# Substitutions in a helical minibinder against a Rhizobium fredii DUF1176 protein

The binder covers a largely hydrophobic stretch of β-strands on the target, the DUF1176 domain-containing protein of Rhizobium fredii, along with the adjoining N-terminus and a charged edge. It is 75 residues long and makes contact through two helices. All structures and binding effects described here are model predictions, not experimental findings.

Target sequence: MEPIVARLSARQTLWGICNWAAAYNIGYSFFIVAEGQVTPVVFEDHGSSNGRFQNGVSVLTELVNPSISRDGLTLSATNAGRGAGDCGEKGEWVWDGERFQLLRYGRLDTCRGIVASEWPVIYRANRE

Starting binder: NDDDDDDEEAKRIIKLIIGYLKKEHEEEKKRYAEKPMTLEEQIEFMKREKQFEKVLGWIEYQLKSILKLFKFLSR

Predicted complex (target, then binder):
């Protein structure tokens, strides 16, 4: 599993590190490296099965099966419910200069051969 | 001695990230230890513990690969 590297700004670089792997899901933790500082990244969460509370807010500290956009500012993730990849959770986050904001979250709990691109989106951010 | 300074900064970044990952792993262990677990959950916990020890070298490799890329791009 290869690391994810992207430039978030003139002085901030995103480092995505694979820190676990299962049969069909792999997990990445993310860090911002800037001016000699290392900051762990958390992602806005809307009721994901692997969400965790930090300071009274639900966040994701890892992304499952992540991909990054060509401009390096949008991360997507798909947490497969089984090896066929026909159920689970999906999300997209965009860097807004301070944090990764959730753009959309979808899930399908019933595994019926439907690919992730067709899973219902149950949350969309208002910022378009 | 520019190579020596880069090596020390690289070691510091690697150590910080590995420290965060170890800390998160210890927090996960505590969450499992604080709840009654089924046999299936106990087996999964043991697998995660074994996996973390095995992947520490792979984590270090990934971090060094990122640092090598930055040295290459800065030439």
């Amino acid at each position: 599993m290869e690391p994810i590297v992207a430039r978030l700004s003139a002085r901030q670089t995103l480092w995505g590190i694979c820190n676990w792997a299962a049969a069909y899901n792999i997990g990445y933790s993310f860090f911002i490296v800037a001016e000699g500082q290392v900051t762990p990244v958390v992602f806005e969460d809307h009721g994901s099965s692997n969400g965790r509370f930090q300071n009274g807010v639900s966040v994701l500290t890892e992304l499952v099966n992540p991909s990054i956009s060509r401009d390096g500012l949008t991360l997507s993730a798909t947490n497969a419910g089984r090896g066929a990849g026909d159920c689970g959770e999906k999300g997209e986050w965009v860097w807004d200069g301070e944090r990764f904001q959730l753009l959309r979250y979808g899930r399908l709990d019933t595994c019926r051969g439907i690919v992730a691109s067709e899973w219902p989106v149950i949350y969309r951010a208002n910022r378009e | 001695n520019d190579d020596d300074d880069d090596d020390e900064e690289a070691k510091r970044i690697i150590k910080l990230i590995i420290g965060y990952l170890k800390k998160e792993h210890e927090e996960e262990k505590k969450r499992y230890a604080e709840k009654p677990m089924t046999l299936e959950e106990q087996i999964e916990f043991m697998k995660r513990e074994k996996q973390f020890e095995k992947v520490l070298g792979w984590i270090e490799y990934q971090l060094k690969s990122i640092l090598k890329l930055f040295k290459f791009l800065s030439r």

Each mutant is built on and compared with the baseline, the best design so far, whose substitutions alone carry forward.

## The edges of the interface

The first mutant combines p.Arg31His and p.Ile66Gln. Binder Arg31 lies against the like-charged target Arg52, and Ile66 packs on target Pro3, Val5 and Trp15. This variant is predicted to lose affinity. His31 has no stable contact, Gln66 only grazes target Glu2, and the binder shifts. A polar amide probably suits the nonpolar patch poorly, although the two effects are not separated.

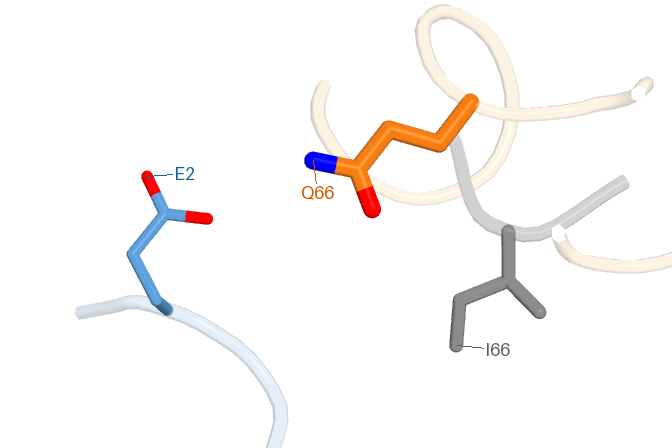
Close-up of p.Ile66Gln near target Glu2, with the old side chain gray, the new one orange and target residues blue. In every panel, a dashed line is a polar contact in that particular model; the description keeps to bonds found in a majority of the models.

Next, p.Glu9Asp shortens a residue that brushes target Gly36, and p.Arg31Asn replaces the arginine beside target Arg52. Once both are introduced, the modelled binder is neither tighter nor weaker. Asp9 makes no lasting contact, Asn31 hardly reaches Arg52, and binder Glu28 loses its salt bridge to that residue. Relief of repulsion may offset the loss.

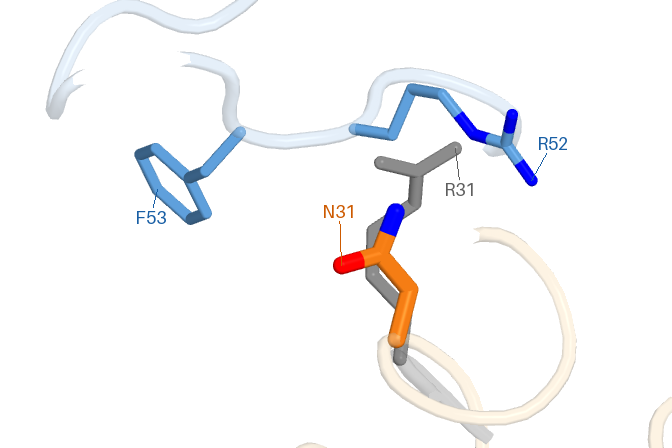
The p.Arg31Asn substitution beside target Arg52 and Phe53.

## Helix 1 on the target strands

Binder Arg12 hydrogen-bonds to the backbone of target Gly36, while binder Ile17 sits among target Trp15, Phe31 and Val38. With p.Arg12Tyr and p.Ile17Phe, predicted binding weakens sharply. No reliable pose emerges, so new contacts cannot be assigned. A phenyl ring may be too bulky for the space isoleucine fills.

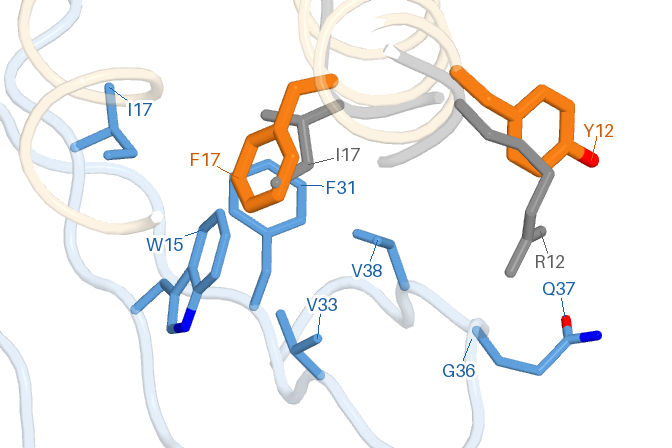
The p.Ile17Phe and p.Arg12Tyr sites with target Trp15, Phe31, Gly36 and Val38.

Another mutant pairs p.Ile17Phe with p.Leu16Pro, replacing a leucine that rests on target Val38. This variant is expected to lose much of its affinity, and its placement is again uncertain. The shared phenylalanine is suspect, but proline, which lacks a backbone NH, could also disrupt the helix.

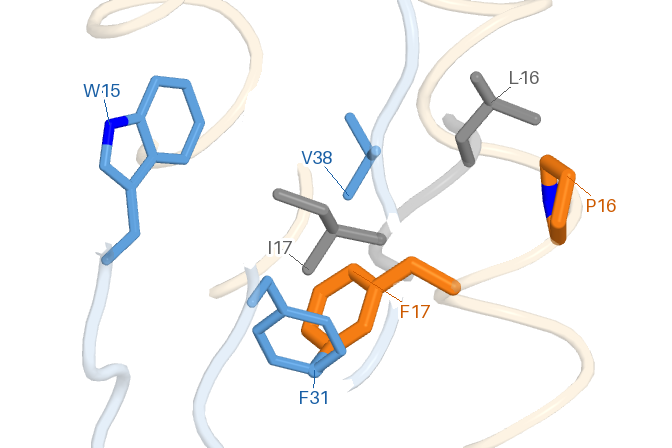
The p.Ile17Phe and p.Leu16Pro sites facing target Trp15, Phe31 and Val38.

The substitutions p.Arg12Gln and p.Leu16Met revisit the contacts with target Gly36 and Val38. Once they are introduced, computed affinity is essentially unchanged. Gln12 gives up the hydrogen bond, which appears dispensable, and the similarly nonpolar Met16 still covers Val38.

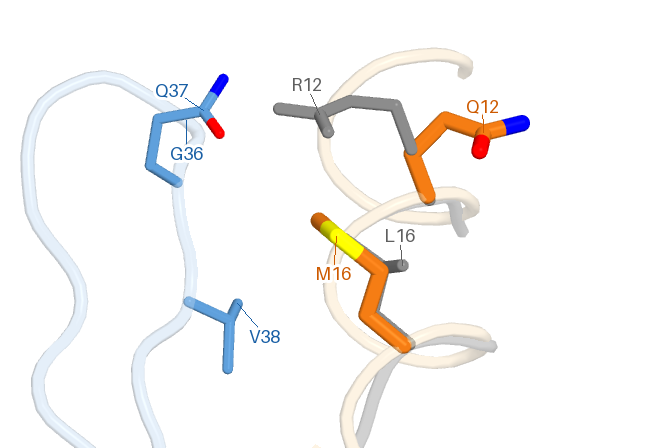
The p.Leu16Met and p.Arg12Gln sites along target Gly36, Gln37 and Val38.

The pair p.Leu16Tyr and p.Ile17Ala alters the binder's contact with target Val38 and, at position 17, with Trp15 and Phe31 as well. With these, modelled binding weakens greatly. Tyr16 reaches target Val38 and Pro40, but Ala17 retains only Phe31, and binder Tyr20 loses Val38. Together with the phenylalanine mutants, this suggests that position 17 needs a medium-sized side chain, though it is never changed alone.

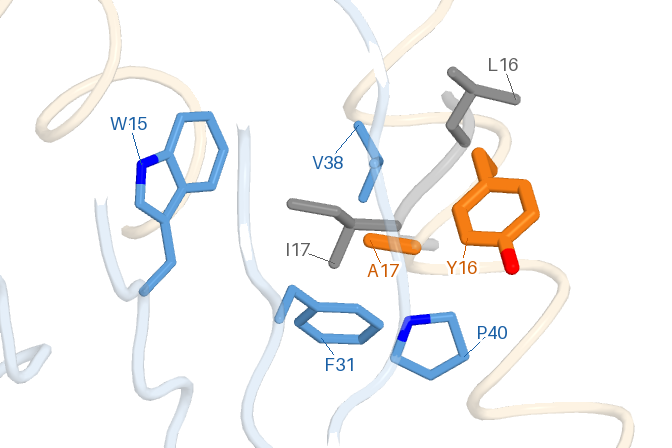
The p.Ile17Ala and p.Leu16Tyr sites with target Trp15, Phe31, Val38 and Pro40.

## Both helices around target Trp15

Two aromatic residues are replaced by p.Tyr20Lys and p.Phe70Leu. Binder Tyr20 covers target Phe31, Val38 and Pro40, and Phe70 covers target Val5, Thr13 and Trp15. The variant keeps its predicted affinity. Both new side chains retain those partners, so leucine and the hydrocarbon stem of lysine apparently stand in for the rings.

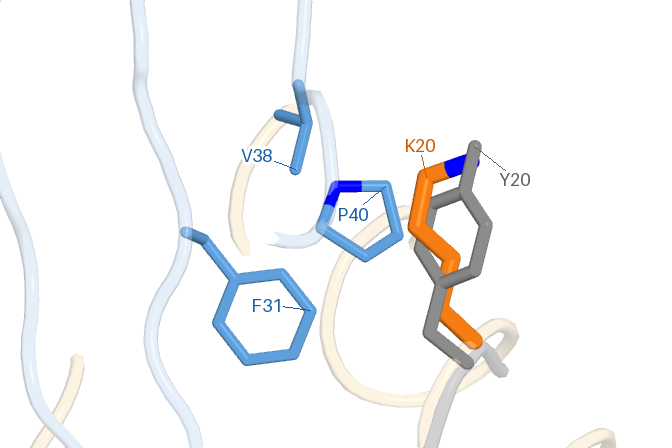
The p.Tyr20Lys substitution over target Phe31, Val38 and Pro40.

On helix 2, p.Trp58Leu changes a contact with target Met1, and p.Leu63Asn one with target Trp15 and Ile17. Once these are introduced, the binder is predicted to be far weaker, with no dependable pose. Burying asparagine against nonpolar residues is a plausible cause, but losing the tryptophan may contribute.

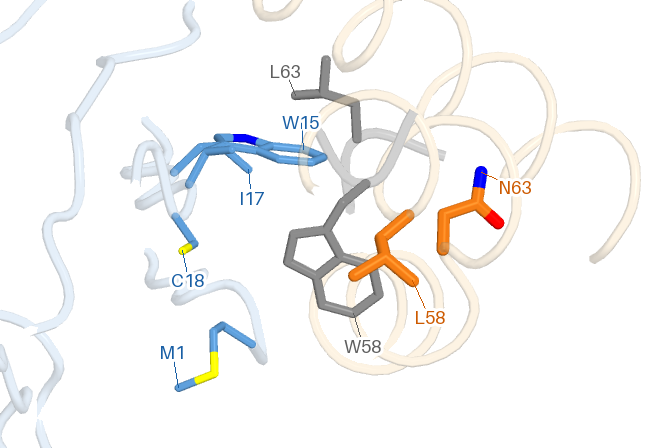
The p.Trp58Leu and p.Leu63Asn sites near target Met1, Trp15, Ile17 and Cys18.

The next mutant carries p.Gln62Glu and p.Leu67Phe. Binder Gln62 packs on target Pro3, Ile17 and Cys18 and hydrogen-bonds to the Cys18 backbone, while Leu67 touches target Trp15. With this pair, computed binding weakens. Phe67 keeps its contact, but binder Glu62 only skims target Met1 and Pro3. A carboxylate is costly to bury and cannot donate a hydrogen bond, which may explain the decline.

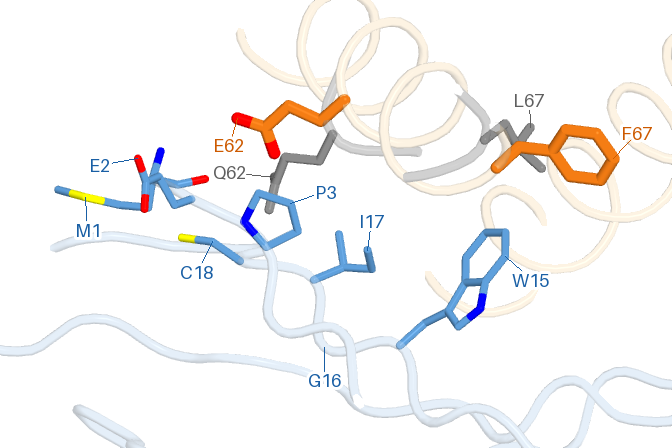
The p.Gln62Glu and p.Leu67Phe sites with target Met1, Pro3, Trp15 and Cys18.

Binder Ile13 packs on target Trp15 and Val38, and Leu63 on target Trp15 and Ile17. The p.Ile13Lys and p.Leu63Phe variant is predicted to lose affinity heavily, and it cannot be placed with confidence. Buried charge at position 13 or crowding at 63 could be responsible. Both replacements of Leu63 accompany large losses, consistent with a need for the right size as well as hydrophobicity.

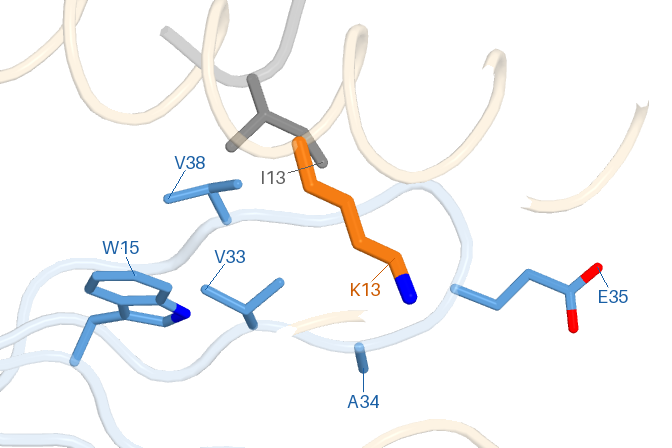
The p.Ile13Lys substitution near target Trp15, Val33 and Val38.

## The loop around target Ala22 and the charged edge

Here p.Glu9Asp, at the light contact with target Gly36, is combined with p.Phe52Ser, at a binder position with no stable target contact. Once both are introduced, the modelled binder becomes much tighter, and this mutant is the new baseline. Neither new residue holds the target. Elsewhere, binder Glu44 gains target Ala22 and Leu21 gains target Ile17, while binder Gln51 and Trp58 lose contacts. Because p.Glu9Asp earlier appeared in a neutral mutant, removing Phe52 may be what lets helix 2 settle differently, but the contacts do not establish a cause.

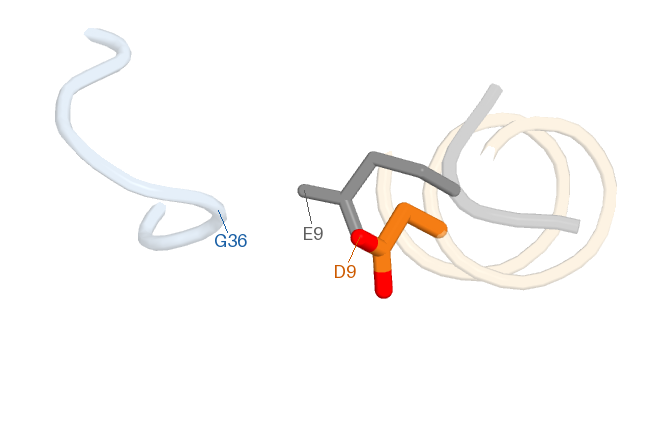
The p.Glu9Asp substitution near target Gly36.

In this baseline, binder Leu21 packs on target Ile17, Asn19 and Phe31. Glu44 lies along target Ala22 to Tyr24 and hydrogen-bonds to the backbone of Ala23, Tyr24 and Asn25. With p.Leu21Gln and p.Glu44Val, predicted binding weakens severely. Gln21 trades its packing for hydrogen bonds to target Asn19 and Ser29, and Val44 touches only target Trp20. Valine's side chain cannot accept hydrogen bonds from the loop, so both changes probably cost something.

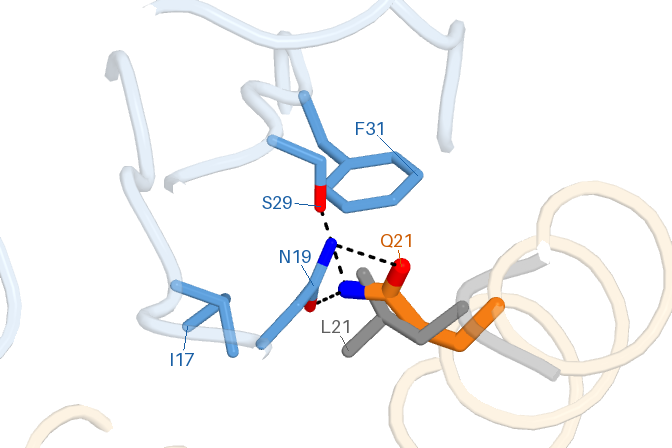
The p.Leu21Gln substitution among target Ile17, Asn19, Ser29 and Phe31.

Binder Glu24 forms a salt bridge with target Arg52 and a hydrogen bond with Thr61, but lies close to the like-charged target Glu62. Binder Glu41 has no steady partner. The p.Glu24Lys and p.Glu41Gln variant gains predicted affinity and becomes the baseline. Lys24 forms a salt bridge with target Glu62 and hydrogen-bonds to Ser29 and Thr61, while Gln41 remains unengaged. Turning repulsion into attraction is the likeliest explanation, although the lysine is not tested alone.

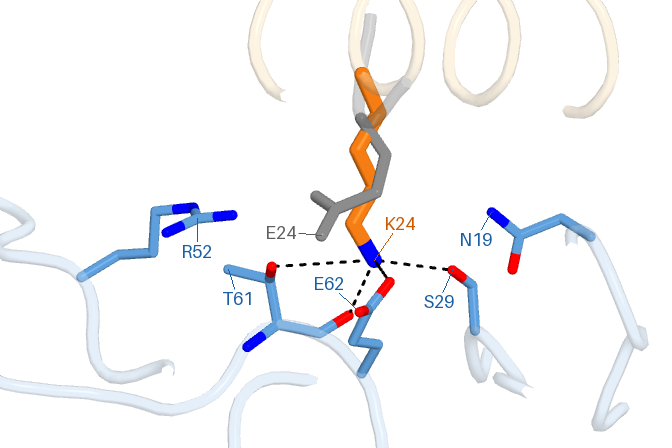
The p.Glu24Lys substitution with target Ser29, Arg52, Thr61 and Glu62.

## Target Trp20 and the N-terminus

The substitution p.Arg48Gln replaces a residue packed on target Trp20 and Ala22, and p.Ser65Arg one with no stable contact. Once they are introduced, the binder is expected to be much weaker. Arg65 forms a salt bridge with target Glu2, but Gln48 loses both partners, and binder Lys24 and Glu44 each lose a contact. The long arginine at position 48 may help seat helix 2.

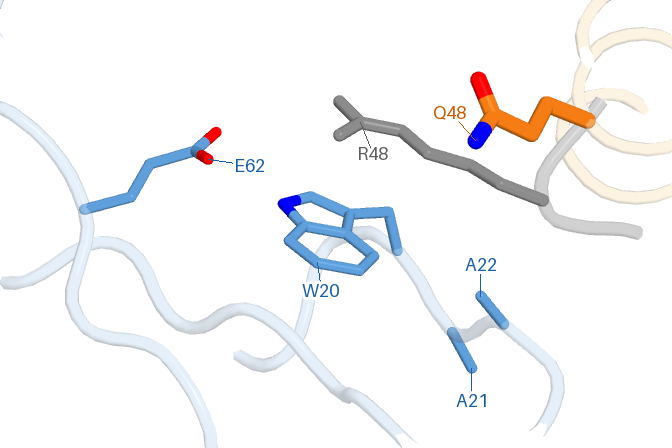
The p.Arg48Gln substitution near target Trp20, Ala21 and Ala22.

The following mutant joins p.Ser65Arg to p.Met46Lys, and neither original residue engages the target. With these, computed binding holds steady. Lys46 stays out of contact, and Arg65 again pairs with target Glu2 to no evident benefit, perhaps because water competes for the charges. This points to p.Arg48Gln as the main liability in the preceding mutant.

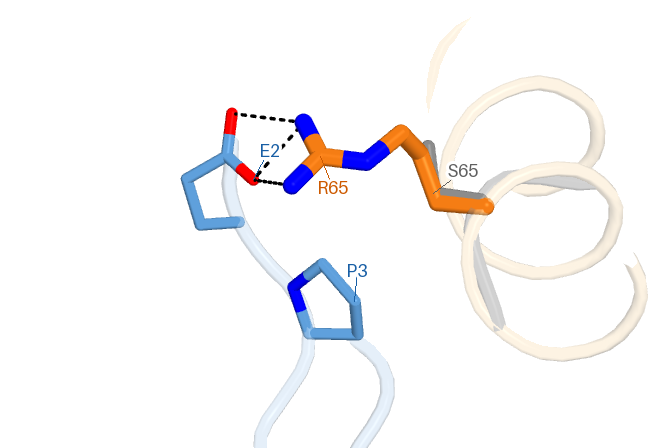
The p.Ser65Arg substitution beside target Glu2 and Pro3.

Next, p.Arg48Gln, at the contact with target Trp20 and Ala22, accompanies p.Gln51Ser, which replaces a residue just brushing target Ala21. The variant loses affinity in the model. Ser51 hydrogen-bonds to the Ala21 backbone, but Gln48 keeps only Trp20, and binder Lys24 and Glu44 each lose a hydrogen bond. Both Gln48 mutants thus support a role for arginine in holding the loop.

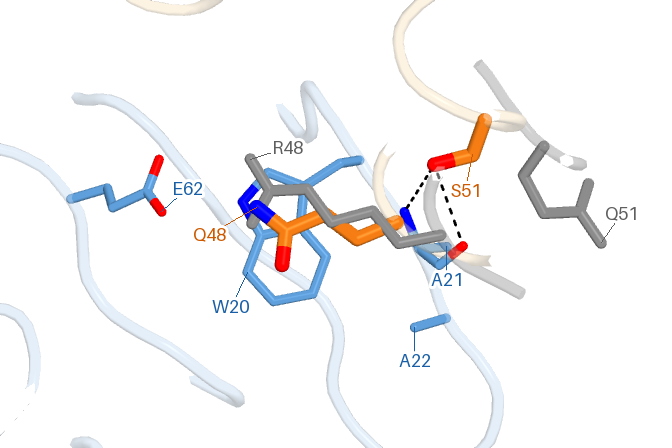
The p.Arg48Gln and p.Gln51Ser sites with target Trp20, Ala21 and Ala22.

Binder Tyr20 now packs on target Phe31 and Pro40, and Gln62 on target Met1, Pro3, Ile17 and Cys18. Once p.Tyr20Ile and p.Gln62Glu are introduced, the binder is predicted to be weaker. Ile20 keeps only Phe31. Binder Glu62 retains a hydrogen bond to the Cys18 backbone but sheds its packing. As in the earlier Glu62 mutant, the charge seems poorly suited to lying against this patch.

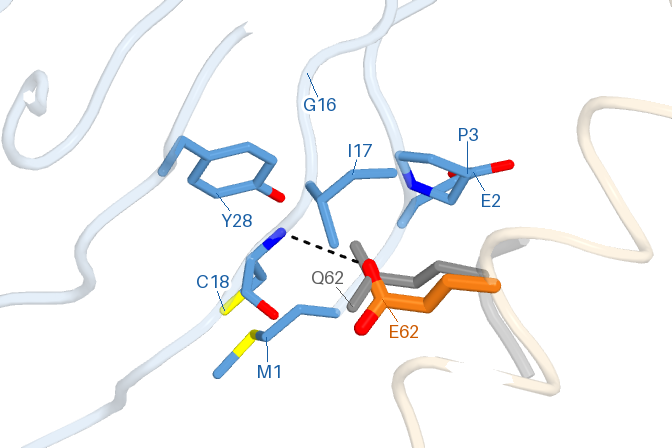
The p.Gln62Glu substitution near target Met1, Pro3, Ile17 and Cys18.

The substitution p.Tyr20Ile, over target Phe31 and Pro40, is also paired with p.His25Asn, at a position with no steady partner. With these, modelled binding stays about level. Ile20 again touches only Phe31, while Asn25 hydrogen-bonds to target Asn19. Either isoleucine is tolerated, implicating p.Gln62Glu in the previous loss, or the new bonds compensate for it.

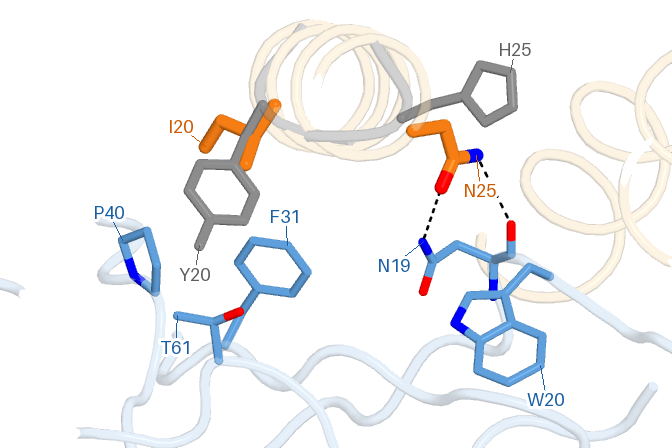
The p.Tyr20Ile and p.His25Asn sites with target Asn19, Phe31 and Pro40.

## The resulting interface

The best design carries p.Glu9Asp, p.Glu24Lys, p.Glu41Gln and p.Phe52Ser. It is predicted to bind far better than the starting binder, with a confidently modelled interface.

Final binder: NDDDDDDEDAKRIIKLIIGYLKKKHEEEKKRYAEKPMTLEQQIEFMKREKQSEKVLGWIEYQLKSILKLFKFLSR

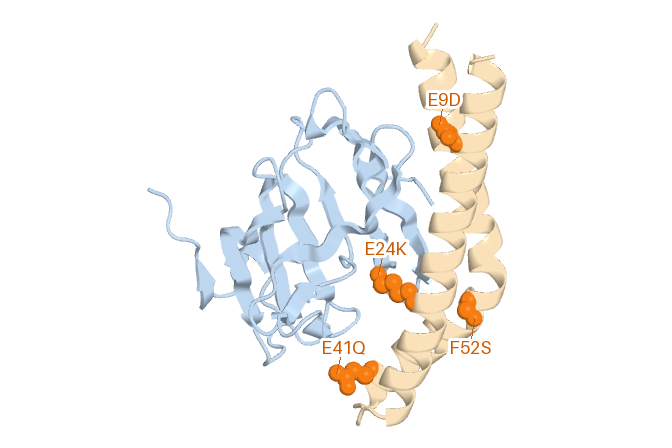
The whole final complex, with the target pale blue, the binder pale orange and side chains that differ from the start as orange spheres.

Although every inference rests on paired substitutions, the predictions favor medium-sized aliphatic side chains at binder positions 13, 17, 21, 63 and 66, covering the surface around target Trp15, Ile17 and Phe31. Around that core, they favor Lys24 against target Glu62, Glu44 on the backbone of target Ala23 to Asn25, Arg48 on target Trp20 and Ala22, and neutral Gln62 at target Cys18. A small residue at binder position 52 may help indirectly, and positions 12, 20 and 70 accept some variation. The predictions disfavor polar or charged groups in the core, alanine at 17, phenylalanine at 17 or 63, glutamate at 62 and proline within helix 1.